Side-chain edits to a nanobody against an MqsA family antitoxin

The starting design was a nanobody modelled against a bacterial MqsA family antitoxin from a type II toxin-antitoxin system, possibly just one domain of it. Structures and outcomes alike came from computing and comparing modelled complexes, and none was measured.

Target sequence: MKCVICKQGQTHSGMTSVILERGKTTVVIKDVPAEVCENCGEYYLSEEVTEKVQELAEQAVRHGVEIEVLRYAA

Starting nanobody: ELQLVESGGGLVQAGGSLTVSCAASGRDFILAGRGWSRQAPGKERELVAGITVKGKTIYADTVKGRFTISRDNAKNTLYLQMNSLKPEDTAMYYCAAPGQIYSYPLEEYWGQGTQVTVSG

Predicted starting complex, target first:
């Protein structure tokens, strides 16, 4: 697919790390399936993946720590 | 739904500076990249600058060294600092963000734009 941020690269299936901030917590989710732009490195998540990423981030926030690192396929 | 509101446009003299802003709501600002495009009368919309979700910046050759894209995650706001403005920079400036990729082709969302006019 053509990247909408750089307007020059094509995207390909790959993996990325997603970093989210929710309240006081920083959540790092590793090995997330994504389309990744070959030129600028921007990533695009499917709806299903986005929902799971958001769910994982909400669960991490409930643990009450400042930073949590987890993997998507846990 | 994603909502984008541009502001900060106006009339400025050649050689001057101006900052335009884009407030985003309805989606987590950190999950996706953002960009600025512009359209002058009678011309096609063109990319001005982009910033990826991880912070890599991209600039059109015509604005490199003069414009700076940045973002403030706490305010969900994207900025474009424009220095050394030229009359050819006169355009409607649009903030843009990708839609989610679940629908092909990828959709791009943008606001109503803010007018920047450079005289002199």
């Amino acid at each position: 697919m053509k990247c909408v941020i750089c307007k020059q690269g094509q995207t390909h299936s790959g993996m990325t790390s997603v970093i989210l901030e929710r309240g006081k917590t920083t959540v790092v989710i590793k090995d997330v399936p994504a389309e990744v732009c070959e030129n600028c490195g921007e990533y695009y998540l499917s709806e299903e993946v986005t929902e799971k990423v958001q769910e994982l981030a909400e669960q991490a926030v409930r643990h009450g720590v400042e930073i949590e690192v987890l993997r998507y396929a846990a | 739904e994603l909502q984008l509101v541009e502001s900060g446009g106006g009339l400025v003299q050649a050689g001057g500076s101006l900052t335009v802003s884009c407030a985003a709501s309805g989606r987590d600002f950190i999950l996706a990249g953002r960009g600025w495009s512009r359209q002058a009368p009678g011309k096609e919309r063109e990319l001005v600058a982009g910033i990826t979700v991880k912070g890599k910046t991209i600039y059109a050759d015509t604005v490199k060294g003069r414009f700076t894209i940045s973002r403030d995650n706490a305010k969900n706001t994207l900025y474009l600092q424009m220095n050394s403005l030229k009359p050819e920079d006169t355009a409607m400036y649009y903030c843009a963000a990708p839609g989610q990729i679940y629908s092909y082709p990828l959709e791009e969302y943008w606001g109503q734009g803010t007018q920047v006019t450079v005289s002199g």

Residues are numbered sequentially along each chain, not by an antibody scheme.

All three binding loops met the target. In CDR1, Asp28 formed a salt bridge with target Arg22, Leu31 lay against target Leu20, and the Gly33 backbone hydrogen-bonded to target Glu42. CDR2 made another backbone bond to Glu42 and covered target Cys6, Cys40 and Tyr43. CDR3 spread over target Val4, Ile5, Glu35 and the stretch from Tyr44 to Glu47, and its Glu108 paired with target Lys7. From the framework, Leu47 rested on target Cys6 and Lys7. This design was the first baseline, the running best against which each trial was compared.

Trial 1 put lysine in place of Gly33 in CDR1, and computed binding went down sharply. The glycine backbone had bonded to Glu42 on a target strand, whereas the variant could not be placed reliably. Such a close backbone approach probably left little room for a side chain.

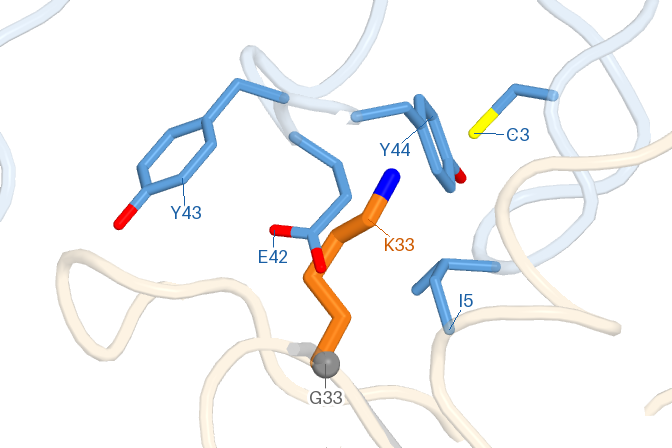
Lysine in place of Gly33, laid onto the earlier pose near target Ile5, Glu42 and Tyr44, with the old residue gray, the new one orange and target residues blue. Here and below, any dashes link polar atoms that lie close in one sampled model; the description keeps to bonds found in a majority of the models.

In trial 2, aspartate in place of Ile58 in CDR2 was predicted to be very damaging. Isoleucine had rested on Cys6 in a target loop, and no dependable complex emerged without it. A carboxylate is costly to strip of water, which may have made it a poor partner for that cysteine.

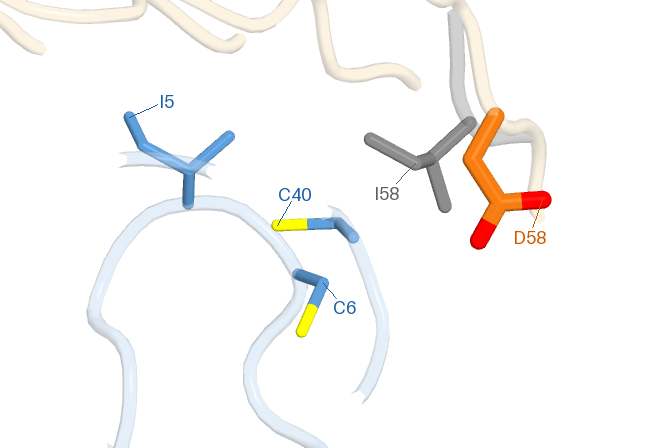
Aspartate in place of Ile58, laid onto the earlier pose beside target Ile5, Cys6 and Cys40.

Trial 3 combined histidine in place of Ala32 in CDR1 with tyrosine in place of Thr52 in CDR2, and came out far behind in the prediction. Alanine had only grazed target Glu42, while threonine had sat against target Cys40 and Glu42. The variant's position was uncertain. Crowding by the new rings was plausible, though neither edit could be blamed alone.

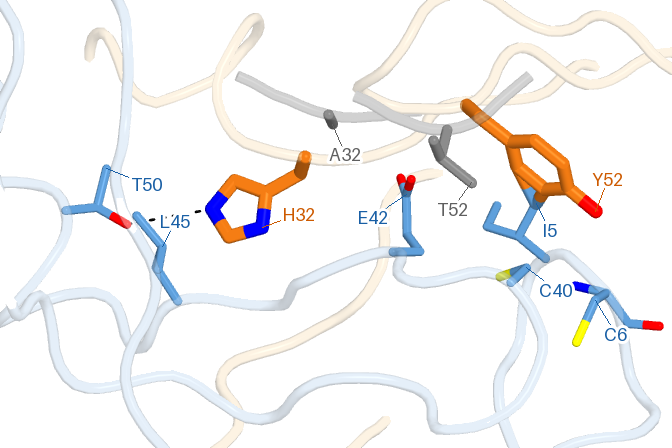
Tyrosine in place of Thr52 and histidine in place of Ala32, with target Cys6, Cys40, Glu42 and Leu45.

Predicted binding was much weaker in trial 4, with asparagine in place of Asp28 in CDR1 and tryptophan in place of Val53 in CDR2. Aspartate had paired with target Arg22. Valine had fitted against target Glu42 and Tyr43 while bonding to the glutamate through its backbone. No trustworthy arrangement remained, perhaps because tryptophan was too bulky there, but the trial did not separate the edits.

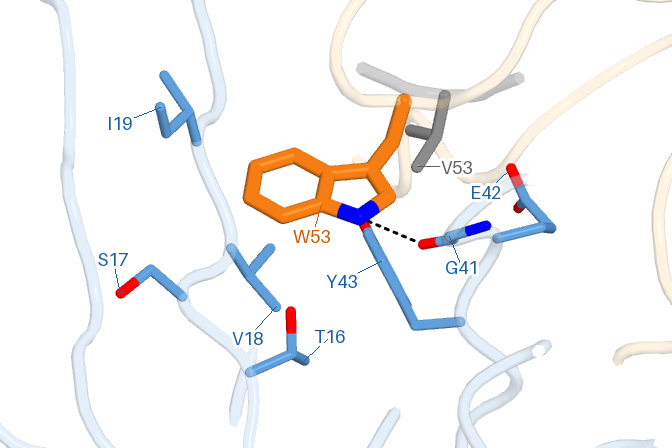
Tryptophan in place of Val53, near target Thr16, Val18, Glu42 and Tyr43.

Trial 5 placed asparagine in place of Ala32 in CDR1, and computed binding went up. Alanine had brushed target Glu42; asparagine brushed both Glu42 and Tyr43. Elsewhere, binder Ile30 gained contact with target Leu20, and binder Tyr102 left target Ser46. A small amide may have suited the polar groups of this strand, although such light contacts did not establish the reason. The edit entered the baseline.

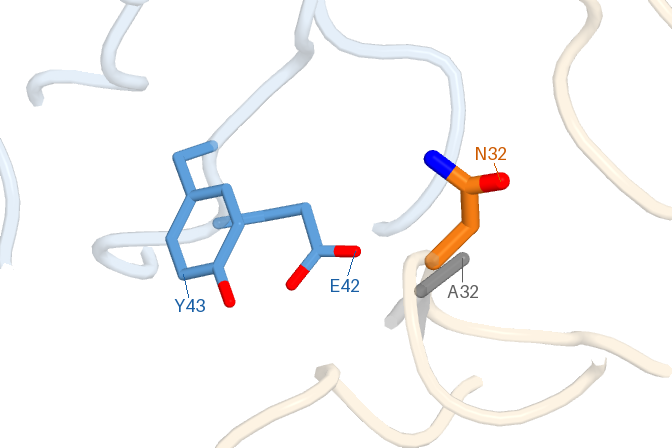
Asparagine in place of Ala32, beside target Glu42 and Tyr43.

Arginine in place of Lys56 in CDR2 was predicted to be tolerated in trial 6, with essentially no change. Both residues hydrogen-bonded to the backbone of target Asn39 and lay along target Cys40, so one long, positive side chain apparently stood in for the other here. The baseline kept lysine.

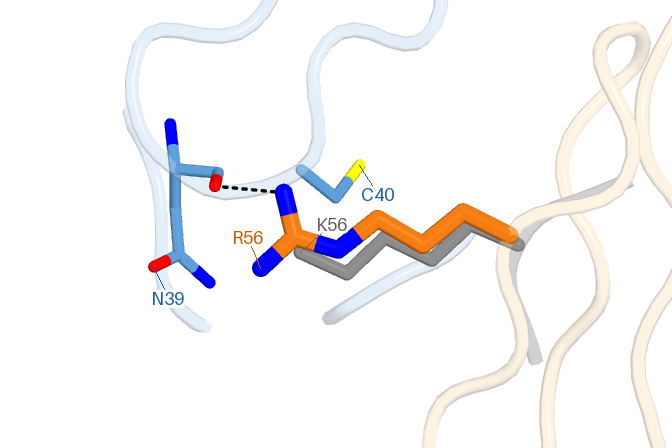
Arginine in place of Lys56, beside target Asn39 and Cys40.

Trial 7, aspartate in place of Glu108 in CDR3, was expected to hurt badly. Glutamate had touched target Val4 and formed a salt bridge with target Lys7, but the variant found no convincing position. Aspartate keeps the charge and is one carbon shorter, which suggested that reach mattered.

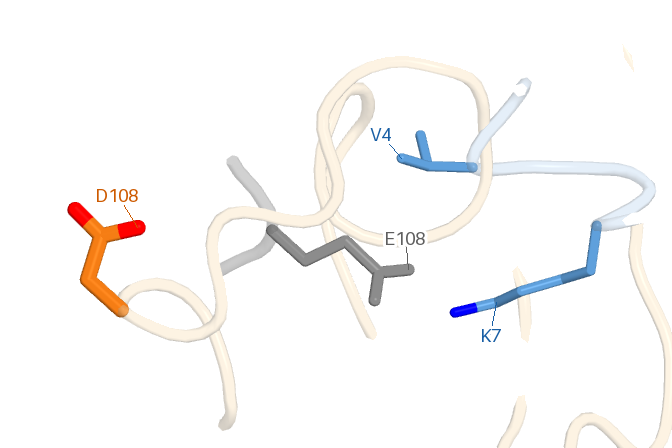
Aspartate in place of Glu108, laid onto the earlier pose near target Val4 and Lys7.

With methionine in place of Arg34 in CDR1, trial 8 came out ahead in the prediction. Either residue only skimmed target Ile5. The changes lay nearby: binder Phe29 settled onto target Leu20, Arg22 and Ala57, while binder Ile30 left target Leu20 and binder Leu31 left target Gln54. Exchanging a charged side chain for a nonpolar one may have helped indirectly by reseating the loop. Met34 was carried forward with Asn32.

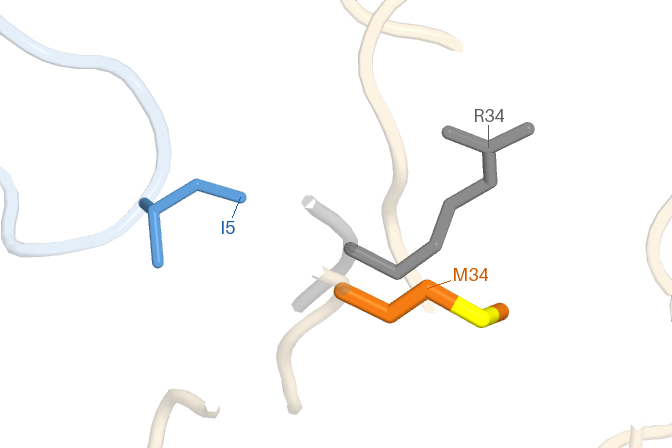
Methionine in place of Arg34, near target Ile5.

Trial 9 put valine in place of Gly33 in CDR1, and predicted binding was far weaker. The baseline had the backbone bond to target Glu42, while the variant had no reliable placement. Since both charged lysine and nonpolar valine fared poorly, the likely requirement was glycine's small size or backbone freedom.

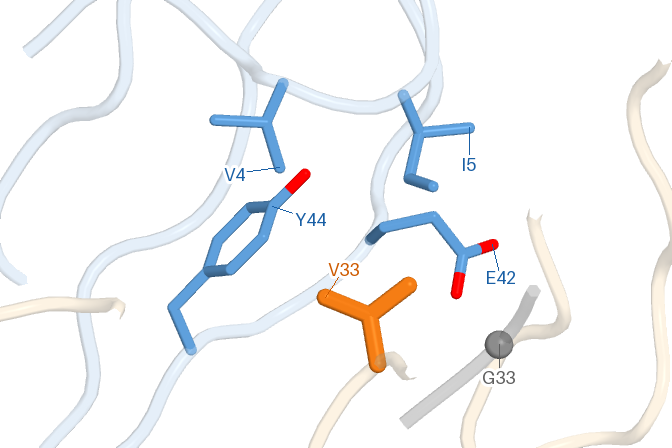
Valine in place of Gly33, among target Val4, Ile5, Glu42 and Tyr44.

In trial 10, arginine in place of Asn32 in CDR1 came with asparagine in place of Tyr104 in CDR3, and computed binding went down. By now Asn32 hydrogen-bonded to target Glu42 and the Tyr43 backbone and leaned on Tyr44; arginine scarcely reached Glu42. Tyr104 had covered target Met1, Glu35 and Ser46 and bonded to the Tyr44 backbone; asparagine kept only Met1. Binder Phe29 also lost its contacts, although binder Lys54 gained a hydrogen bond to target Thr16. Either edit could have caused the decline.

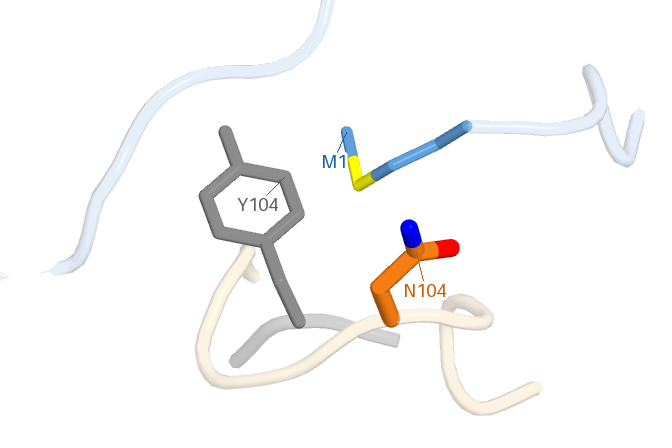
Asparagine in place of Tyr104 near target Met1, with the old binder laid onto the new pose.

Trial 11 paired leucine in place of Met34 in CDR1 with lysine in place of Ser103 in CDR3, and was predicted to be strongly damaging. Position 34 still just grazed target Ile5, and neither residue at 103 held a steady contact. Binder Ile30 gained target Leu20 and binder Tyr102 gained target Glu47, but Phe29 came off target Leu20, Arg22 and Ala57. That loss may have mattered, since contacts at the edited positions explained little.

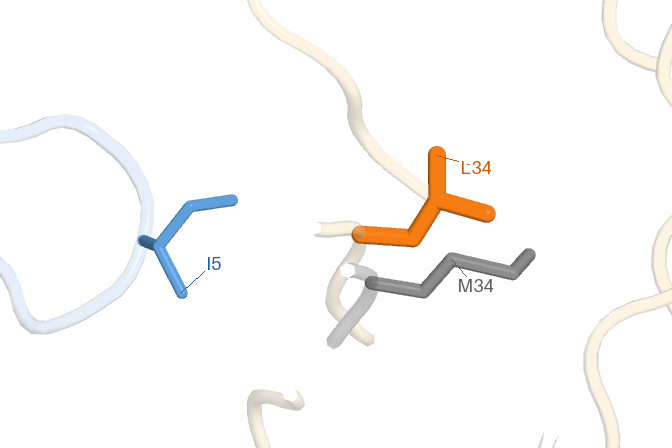
Leucine in place of Met34, near target Ile5.

Leucine in place of Phe29 in CDR1 left trial 12 far behind in the prediction. The ring had spanned Leu20 and Arg22 on a target strand and Ala57 on the target helix. With leucine, the complex could not be modelled with confidence. Hydrophobicity alone seemed insufficient without the ring's reach and flat face.

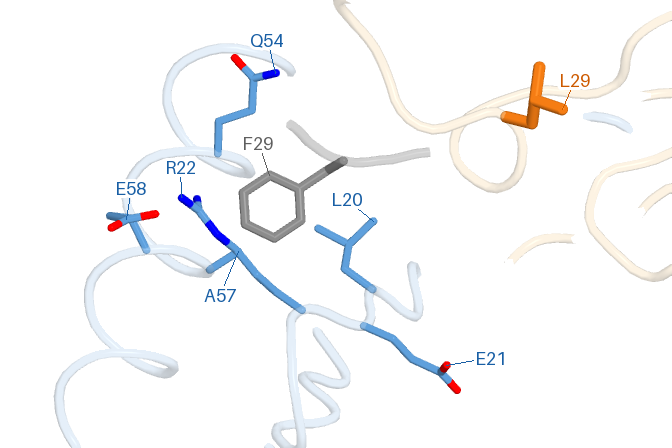
Leucine in place of Phe29, laid onto the earlier pose near target Leu20, Arg22 and Ala57.

Trial 13 repeated leucine in place of Phe29 and added glutamine in place of Ile51 in CDR2, and computed binding went down steeply. Leu29 made no lasting contact where the ring had been, and position 51 brushed target Ile5 as before. Binder Ile101 gained target Tyr44, which binder Asn32 lost, and binder Tyr102 left target Leu45. The previous trial suggested that leucine could account for the drop, leaving glutamine's effect unknown.

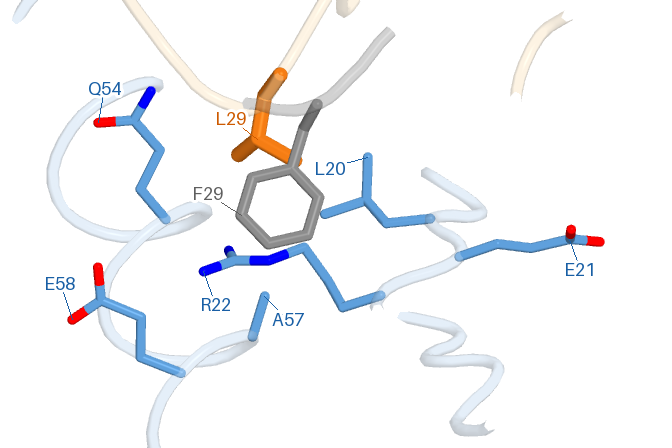
Leucine in place of Phe29, with target Leu20, Arg22, Ala57 and Glu58.

Trial 14 brought asparagine in place of Asp28 in CDR1 and serine in place of Ile101 in CDR3, and was predicted to be advantageous. Position 28 only skimmed target Arg22 before and after, and position 101 stayed against Glu47 on the target helix. Binder Tyr102 gained contact with target Tyr44 as Asn32 lost it, and formed a backbone-to-backbone hydrogen bond with target Leu45. A small polar serine may have let CDR3 settle closer, but the credit belonged to the pair. Both edits joined the baseline.

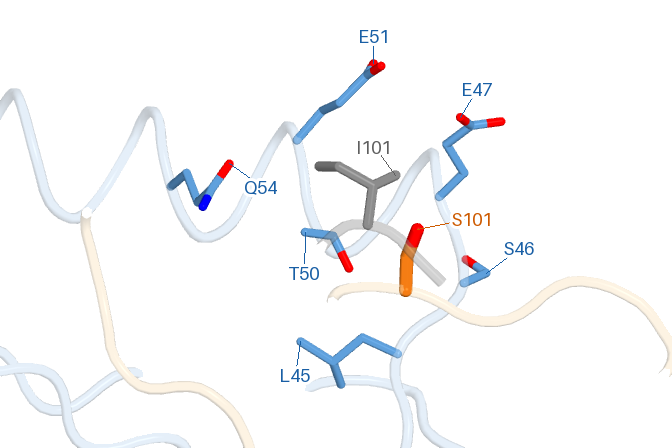
Serine in place of Ile101, near target Leu45, Ser46, Glu47 and Thr50.

In trial 15, valine in place of Leu31 in CDR1 made predicted binding weaker. Leucine had pressed against target Leu20, whereas valine only glanced off target Tyr43. Binder Phe29 also lost target Ala57 and Glu58, and binder Pro98 lost target Ile5. The shorter side chain probably underfilled this nonpolar patch.

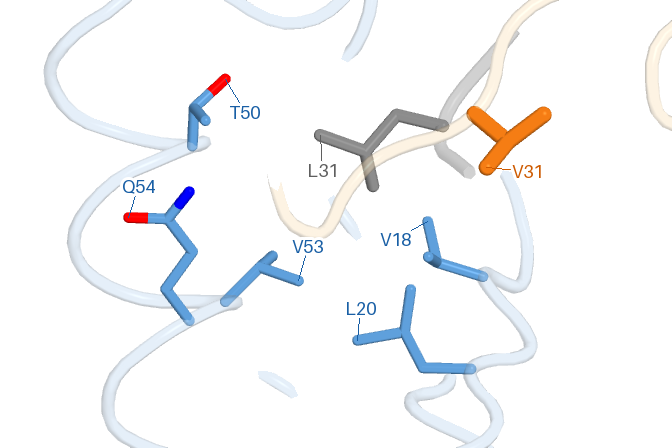
Valine in place of Leu31, near target Val18, Leu20, Val53 and Gln54.

Trial 16 put arginine in place of Lys56 again, and this time it was expected to hurt greatly. Lysine still bonded to the target Asn39 backbone and lay on Cys40, but the variant had no well-defined position. Those contacts did not explain the contrast with trial 6. The baseline had since changed at positions 28, 34 and 101, so tolerance apparently depended on the surrounding sequence.

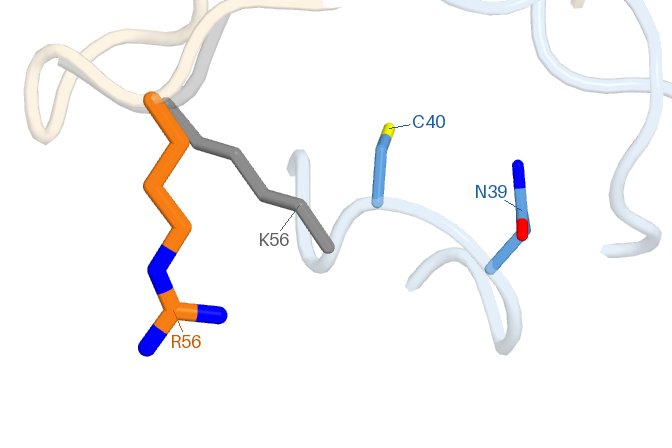
Arginine in place of Lys56, laid onto the earlier pose beside target Asn39 and Cys40.

Isoleucine in place of Leu31 left computed binding about level in trial 17. The side chain's contact moved from target Leu20 to Gln54 on the helix. Beside the valine result, this suggested that nonpolar volume mattered more than exact branching. Leucine stayed in the baseline.

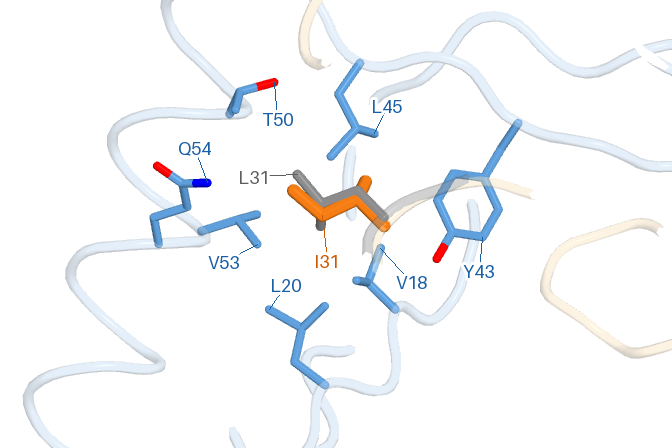
Isoleucine in place of Leu31, among target Leu20, Tyr43, Val53 and Gln54.

Trial 18 made two CDR3 edits, histidine in place of Tyr104 and aspartate in place of Glu108, and predicted binding was much weaker. Tyrosine had rested on target Met1 and glutamate had paired with target Lys7; the variant could not be positioned dependably. Aspartate alone had been very damaging in the trial 7 prediction, so little could be inferred about histidine.

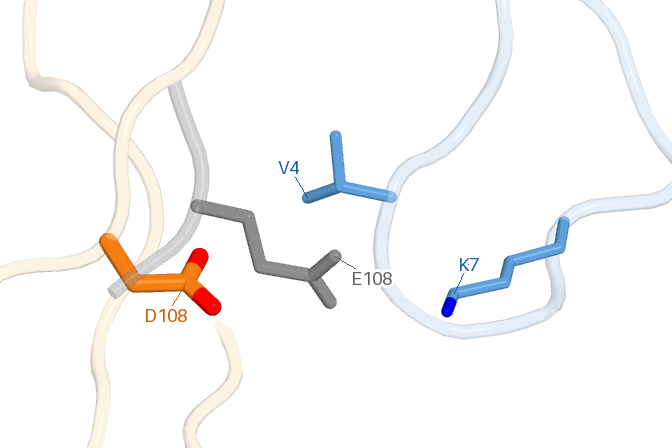
Aspartate in place of Glu108, with target Val4 and Lys7.

With glutamine in place of Asn32 in CDR1, trial 19 came out far behind in the prediction. Glutamine kept the hydrogen bond to the target Tyr43 backbone but lost the one to Glu42, and binder Phe29 lifted off target Leu20, Arg22 and Ala57. Carrying the same amide one carbon farther out may have displaced the loop.

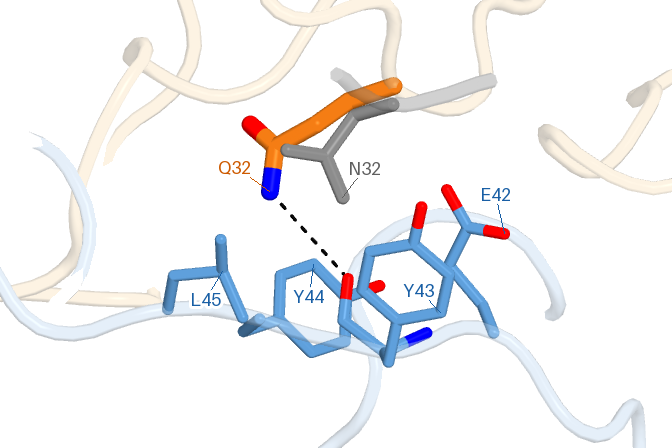
Glutamine in place of Asn32, beside target Glu42, Tyr43, Tyr44 and Leu45.

The best design overall was the baseline from trial 14, carrying Asn28, Asn32, Met34 and Ser101. Its predicted binding was far stronger than the start's, and its interface was modelled with confidence.

Final nanobody: ELQLVESGGGLVQAGGSLTVSCAASGRNFILNGMGWSRQAPGKERELVAGITVKGKTIYADTVKGRFTISRDNAKNTLYLQMNSLKPEDTAMYYCAAPGQSYSYPLEEYWGQGTQVTVSG

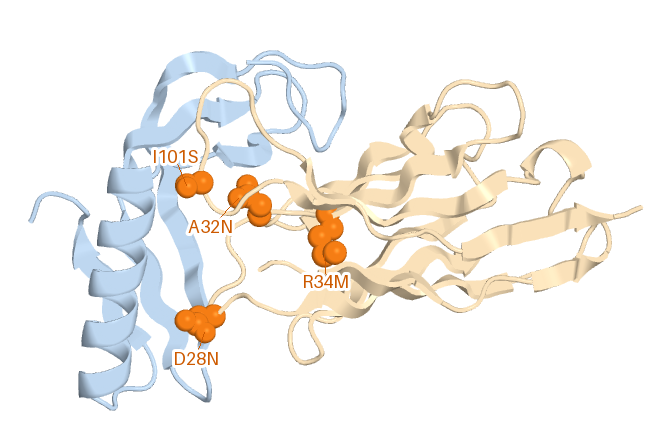
The whole final complex, with the target pale blue, the binder pale orange and the side chains that differ from the start as orange spheres.

Against this target, the predictions favored a close fit along the strand bearing Glu42 and Tyr43: glycine at binder position 33, a short amide at 32, and the backbone bond from Val53. They favored an aromatic ring at 29 across target Leu20, Arg22 and Ala57, a leucine-sized nonpolar residue at 31, and methionine over arginine at 34. Around target Cys6 and Cys40, the favored design kept compact Thr52, Lys56 and nonpolar Ile58. Its CDR3 laid Pro98, Tyr102, Tyr104 and Leu106 over the surface formed by target Met1, Val4 and Tyr44, with glutamate at 108 reaching target Lys7. Asn28 and Ser101 were favored as a pair.

The predictions argued against adding a side chain at 33, lengthening the one at 32, shrinking those at 29, 31 or 108, and putting a negative charge at 58. They also counselled checking even conservative swaps in each new baseline, and watching whether edits elsewhere pulled binder Phe29 off the target.